# Shaping a minibinder for an ASCH domain protein

The target is an ASCH domain-containing protein from Lactobacillaceae, and the sequence used here may be a single domain of it. The binding site spans a helix, several loops and neighboring strands, which the 91-residue binder meets mainly through its second and fourth helices and its C-terminal tail.

Target sequence: MEKSQKIQQYWERFKTERDIQDDYYLAEQFGYGKETGDELAELIIAGIKTATSSALELYEDDEPKPKVGAYTILLDGSGLPACVIRTEKVEIVNFDKVSAAHAKREGEGDRSLKYWREGHKDFFEKEYQLTGKKFTTNIPCICETFTVVYI

Starting binder: MKEKIERTFELFELLSEVDPDDVDDEAEEIIDEIFDLIESISSFFLDNGVENFKNSDDEELLELYESWQELRKLLKIFRRKFKNFMAPFKA

The two are predicted to dock like this:
Amino acid sequence: MEKSQKIQQYWERFKTERDIQDDYYLAEQFGYGKETGDELAELIIAGIKTATSSALELYEDDEPKPKVGAYTILLDGSGLPACVIRTEKVEIVNFDKVSAAHAKREGEGDRSLKYWREGHKDFFEKEYQLTGKKFTTNIPCICETFTVVYI
Amino acid sequence: MKEKIERTFELFELLSEVDPDDVDDEAEEIIDEIFDLIESISSFFLDNGVENFKNSDDEELLELYESWQELRKLLKIFRRKFKNFMAPFKA
Repeated sequence: MEKSQKIQQYWERFKTERDIQDDYYLAEQFGYGKETGDELAELIIAGIKTATSSALELYEDDEPKPKVGAYTILLDGSGLPACVIRTEKVEIVNFDKVSAAHAKREGEGDRSLKYWREGHKDFFEKEYQLTGKKFTTNIPCICETFTVVYI
Repeated sequence: MKEKIERTFELFELLSEVDPDDVDDEAEEIIDEIFDLIESISSFFLDNGVENFKNSDDEELLELYESWQELRKLLKIFRRKFKNFMAPFKA
């Protein structure tokens, strides 16, 4: 069975089991690569990671931005469904103004702001370079808080 | 630099044969190499000043710039096509 079919079947199962009326979802992996994708998915399922960050400037005009109430099928590092998350809060915060509280909610490493800044600087620099842009510590980040609503 | 650009075009040709819904280990290695090469190529232009290539009277430097722009267009297309493997926006 192809991965897109497995994702759609997982969505249909979620809708049926939880009586969900919404027909719209995103399907996303967090982080680059299989190992990081698996690690972040595990942190999310464990309830350790309850937040994520993305760069506002890297969204294309036709790409949906994070929205409160949106459902996302979180994919593991193999591109398969791991859980469904629901976006609970969305804030736009410049990279250098991201709080220690948010870094703790992201749940990565020792959950410190220092760890968050070092890791996300590396992540966003790569993303910006791939698009031919320069990262700065003033870039606007979209900071989301979410809950796991289905496993 | 020219060799890196040529290699990256070759990798996009290989990736064009892959079904985005059936990405195996070999396809993931192609994707990883594309990312590494484009990061290196972009760093070269950004570190040396993009305007020095874009506005150059040297035909070879201008061709390098134009090739880089073409790679950026291809990357955008393939990131959308292979979004589960090439375009994670969240960490």

All structures and binding outcomes here are computed, and none has been checked by experiment. Each mutant is compared with the parent, meaning the best design up to that point.

## The binder's helices and the target's helix

Arg79Met, in the binder's fourth helix, is predicted to diminish binding, so the parent stays. The arginine forms a salt bridge with target Glu127, which uncharged methionine cannot do. That loss is a plausible cause, but the mutant cannot be placed reliably on the target, leaving its contacts unknown.

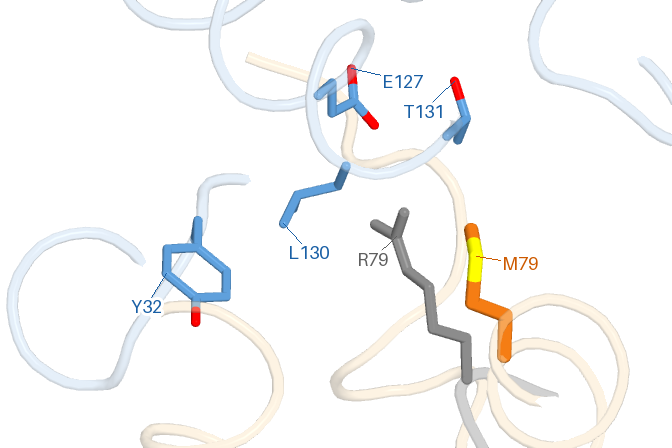
Binder Arg79Met near target Tyr32, Glu127 and Leu130, with the old side chain in gray, the new one in orange and target residues in blue. In every panel, a dashed line is a polar contact in that particular model; the description keeps to bonds found in a majority of the models.

Glu39Val, in the second helix, scores above the parent and is carried forward. The glutamate only grazes target Lys126, Gln129 and Leu130, whereas valine settles against Gln129 and Leu130. A compact, uncharged side chain probably suits the leucine's nonpolar surface better than a carboxylate that prefers water.

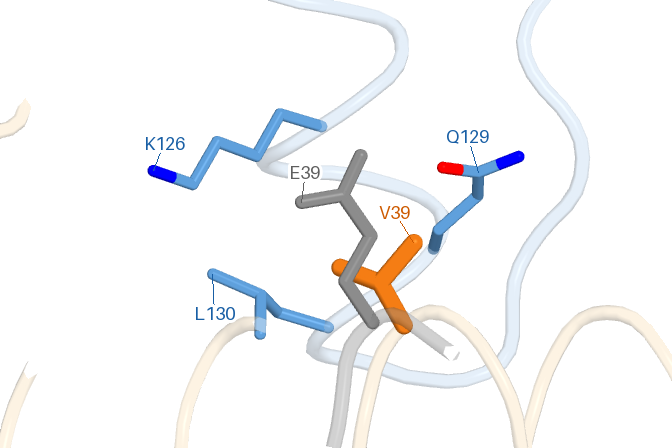
Binder Glu39Val beside target Lys126, Gln129 and Leu130.

Arg79Leu scores far below the new parent and is dropped. In this parent, the arginine hydrogen-bonds to target Tyr32 as well as pairing with Glu127. Leucine's side chain can do neither, and again no trustworthy model of the complex emerges. Both replacements suggest that hydrophobic bulk cannot stand in for arginine's charged tip.

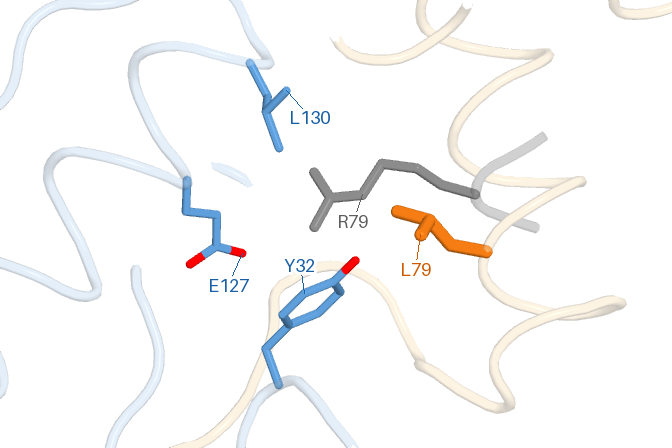
Binder Arg79Leu with target Tyr32, Glu127 and Leu130.

## The fourth helix and the tail

Together, Arg72Leu and Phe89Lys are predicted to boost binding greatly, and both enter the parent. In the fourth helix, Leu72 trades arginine's hydrogen bond to the backbone of target Thr131 for packing against Thr131 and Gly132. In the tail, Phe89 only brushes target Phe123 and Glu127, while lysine reaches another patch: it hydrogen-bonds to the backbone of target Leu58, lies against Tyr59 and forms a salt bridge with Glu63. This puts both its carbon chain and its charge to use, although the gain cannot be assigned to either replacement alone.

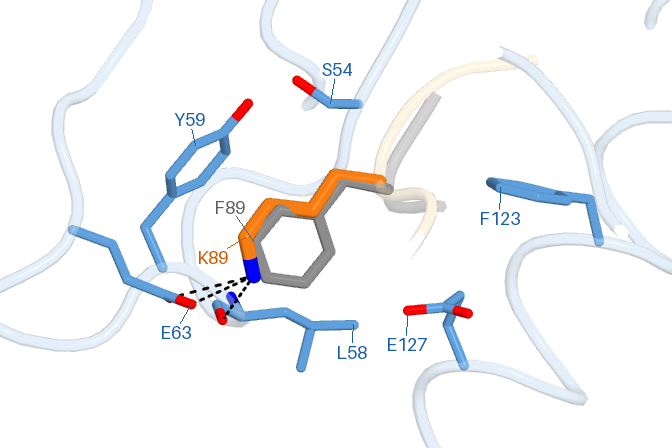
Binder Phe89Lys among target Leu58, Tyr59, Glu63, Phe123 and Glu127.

The tail replacement Phe85Ile scores above the parent and is kept. Phenylalanine makes only glancing contact with target Lys3, Tyr32 and Gly77, and isoleucine is similarly loose beside Gln29 and Tyr32. The contacts do not explain the improvement.

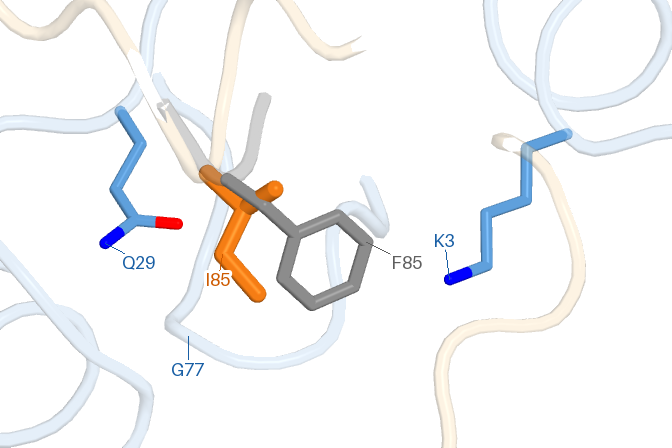
Binder Phe85Ile near target Lys3, Gln29 and Gly77.

Combining Glu28Ser in the binder's second helix with Asn84Gln in its tail leaves predicted binding about the same, and neither is retained. Serine gives up the glutamate's contact with target Lys34, while glutamine rests on target Leu75 just as asparagine does. Unless opposing effects cancel, that lysine contact seems dispensable.

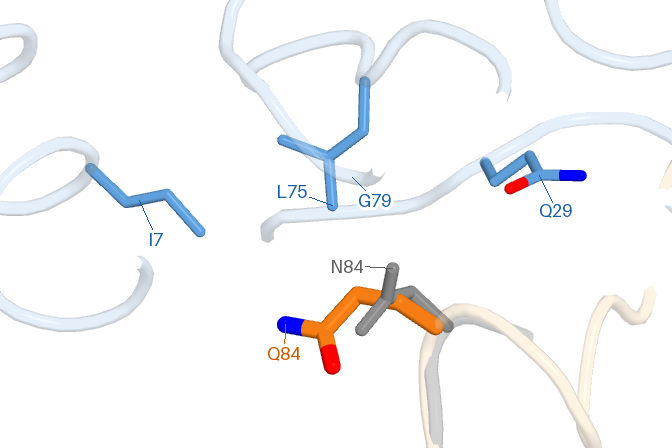
Binder Asn84Gln with target Ile7, Gln29, Leu75 and Gly79.

Arg80Lys, in the fourth helix, scores level with the parent, which keeps its arginine. Either side chain forms a salt bridge with Asp62 in a target loop, so the shape of the positively charged group appears to matter little here.

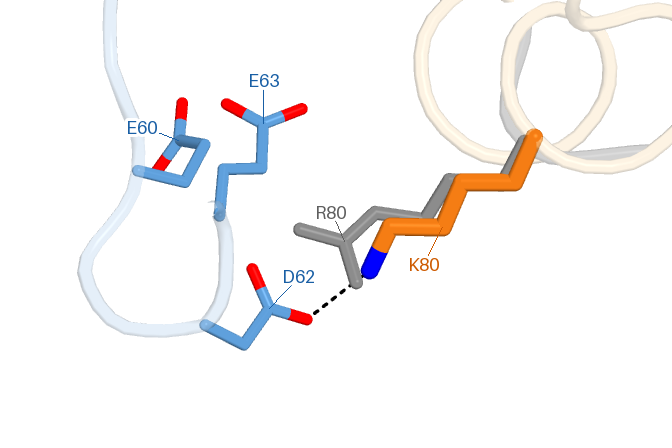
Binder Arg80Lys beside target Glu60, Asp62 and Glu63.

## Around the end of the target's helix

A mutant carrying Val23Leu and Val39Thr shows no clear change in predicted binding and is set aside. Binder Val23, in a loop, scarcely reaches target Lys34, and leucine finds no lasting contact. Binder Thr39 preserves the packing against target Gln129 and Leu130 and adds Lys126. Threonine shares valine's branched shape, which fits the idea that this position favors something small and uncharged. Elsewhere, binder Ala91 gains a backbone hydrogen bond with target Ser53.

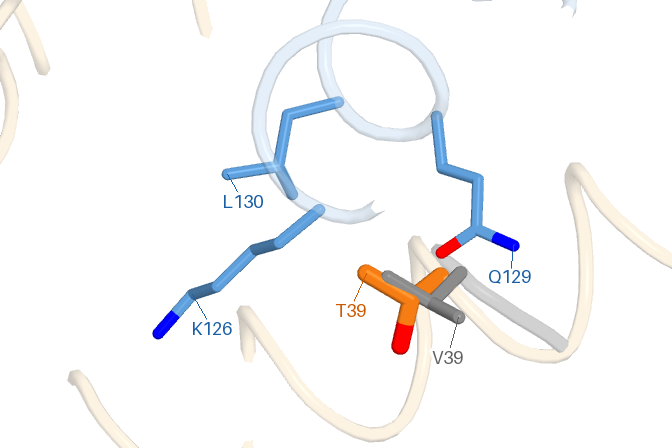
Binder Val39Thr against target Lys126, Gln129 and Leu130.

Phe35Asp, in the second helix, is predicted to diminish binding and is not kept. The phenylalanine ring lies across target Tyr32, Lys126 and Leu130. Aspartate forms a salt bridge with Lys126 but loses touch with the tyrosine and leucine. The new charge pair apparently fails to repay the lost packing, even though the bond between binder Ala91 and target Ser53 appears here too.

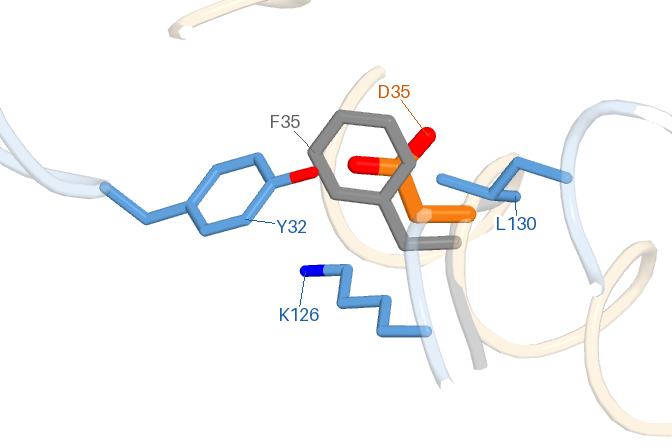
Binder Phe35Asp with target Tyr32, Lys126 and Leu130.

With Trp68Pro and Met86Tyr, the design scores far below the parent, and both are discarded. Binder Trp68 covers target Gly132, whereas proline makes no persistent contact. In the tail, methionine and tyrosine alike only skim target Tyr32. Proline lacks the backbone hydrogen-bond donor a helix relies on, so disturbance of the fourth helix is a likely cause, though the replacements are not tested separately. Added tail contacts, including binder Pro88 against target Phe123, do not rescue the mutant.

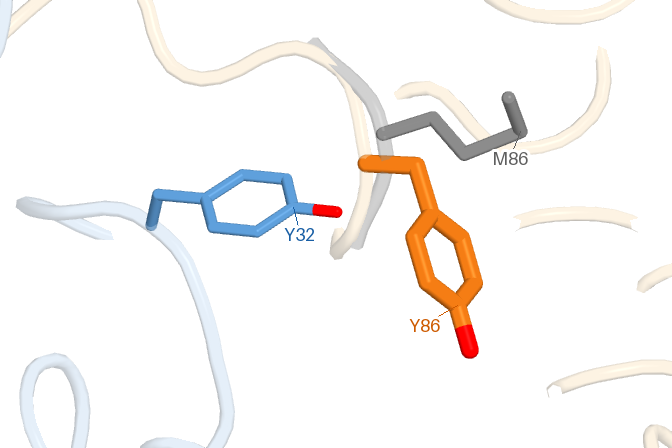
Binder Met86Tyr next to target Tyr32.

## The tail's tip and the edges of the site

The triple replacement Asn84Gln, Lys89Met and Lys90Val scores below the parent and goes no further. Binder Gln84 now sits only loosely by target Leu75. Met89 loses lysine's hold on target Leu58, Tyr59 and Glu63 and merely brushes Phe123. Val90 retains the backbone hydrogen bond with target Gly31 and the contact with Phe30, but gives up the salt bridges to target Glu28 and Glu144 and the packing against Thr52. Removing positive charge from these acidic surroundings probably hurts, although each replacement's share is unknown.

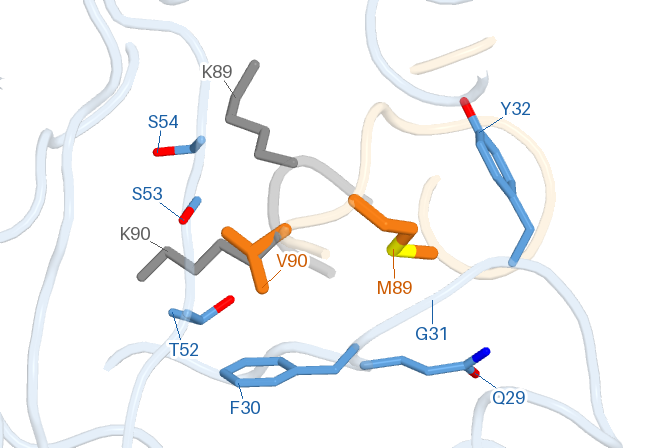
Binder Lys90Val and Lys89Met near target Phe30, Gly31, Tyr32, Thr52 and Ser53.

Pairing Asp21His with Leu46Ala is predicted to diminish binding, so the parent stands. Histidine removes a negative charge from a binder loop close to target Glu2, but makes no stable contact of its own. In the second helix, alanine loses leucine's packing against target Gly132 and Lys133. That loss may outweigh any relief from charge repulsion, but this mutant cannot separate the effects.

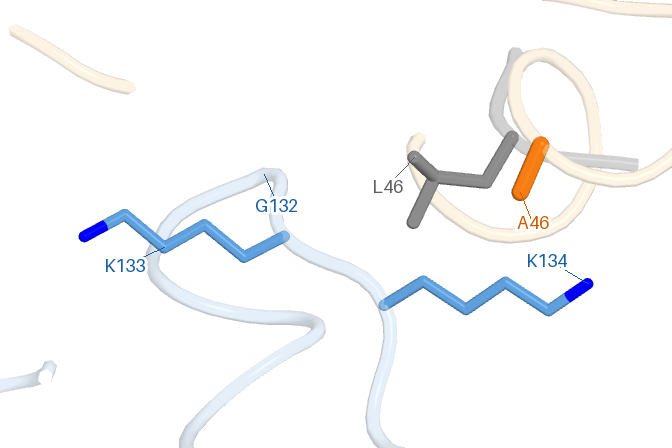
Binder Leu46Ala beside target Gly132, Lys133 and Lys134.

## Around the target's aromatic residues

Phe35Arg, Arg80Lys and Ala91Ile are together predicted to boost binding, and all three are carried forward. Binder Arg35 keeps the packing against target Tyr32, Lys126 and Leu130 and adds a salt bridge to Glu127, despite lying near the positive charge of Lys126. Binder Lys80 still pairs with target Asp62.

At the binder's C-terminus, Ile91 keeps alanine's backbone hydrogen bonds to target Lys49 and Thr52 and presents a larger nonpolar side chain to His120 and Phe123. It also bonds to the backbone of target Ser53, as alanine does in some designs. Elsewhere, binder Asp21 gains a hydrogen bond to target Ser4, while binder Arg79 loses its bond to target Tyr32. Because Arg80Lys alone is neutral, the gain probably comes from position 35, position 91 or both.

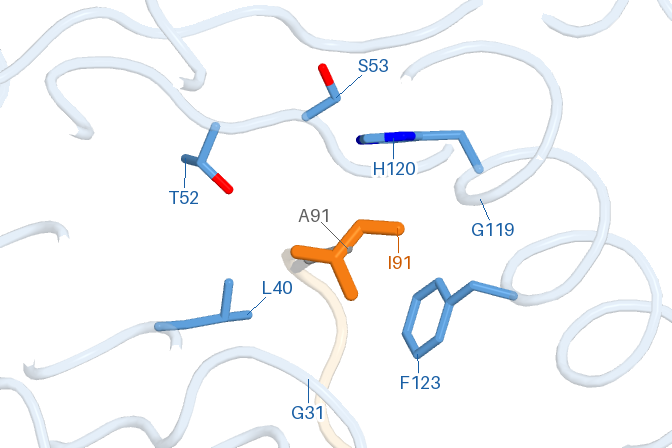
Binder Ala91Ile among target Thr52, Ser53, His120 and Phe123.

Arg35Tyr scores far below this parent, so arginine remains. Tyrosine still lies against target Tyr32, Lys126 and Leu130, but the salt bridge to Glu127 is gone. The tail loosens too: binder Lys90 packs less closely with target Glu28 and Glu144, and binder Ile91 loses its bond to target Ser53. Taken with the aspartate result, this suggests that position 35 does best when it combines reach across the patch with a positive charge.

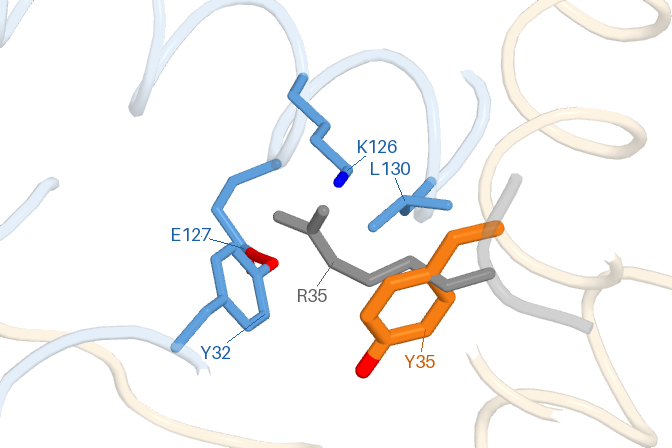
Binder Arg35Tyr with target Tyr32, Lys126, Glu127 and Leu130.

Glu28Phe, in the binder's second helix, makes little difference to predicted binding and is not adopted. The glutamate hardly meets target Lys34, while the ring rests against Tyr32 and Gly33. Binder Asn84 also gains contacts with target Glu28 and Gln29, and binder Pro88 with target Phe123. Why the extra contacts bring no benefit is unclear.

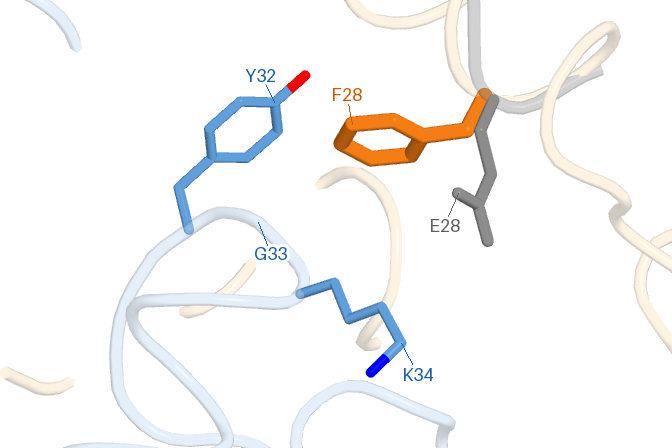
Binder Glu28Phe beside target Tyr32, Gly33 and Lys34.

## The whole interface

The best design of the series carries Phe35Arg, Glu39Val, Arg72Leu, Arg80Lys, Phe85Ile, Phe89Lys and Ala91Ile. It scores far above the starting binder, and its interface is predicted with confidence.

Its sequence: MKEKIERTFELFELLSEVDPDDVDDEAEEIIDEIRDLIVSISSFFLDNGVENFKNSDDEELLELYESWQELLKLLKIFRKKFKNIMAPKKI

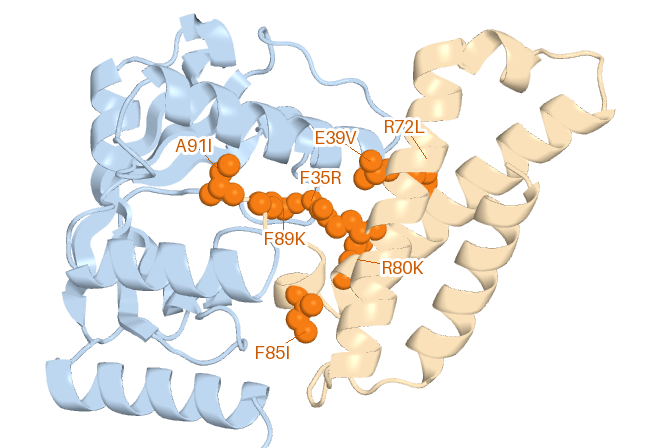
The final complex, with the target in pale blue, the binder in pale orange and side chains that differ from the start as orange spheres.

The predictions favor a binder that meets the target's acidic residues with long, positive side chains. Arginines at binder positions 35 and 79, both paired with target Glu127, have the most direct support. Binder Lys89 faces target Glu63 and binder Lys90 faces target Glu28 and Glu144, though their evidence comes from combined replacements. Position 80 accepts either lysine or arginine opposite target Asp62.

Along target residues 129 to 133, the models favor close packing, with valine or threonine at binder position 39 and, less certainly, leucines at 46 and 72 and tryptophan at 68. In the tail, isoleucine is preferred to phenylalanine at 85, and the best design ends in an isoleucine whose backbone hydrogen-bonds to the target.

The same predictions argue against acidic residues at binder positions 35 and 39, and against exchanging Arg35 or Arg79 for uncharged bulk. More tentatively, they disfavor neutralizing the tail lysines, trimming Leu46 and putting proline in the fourth helix.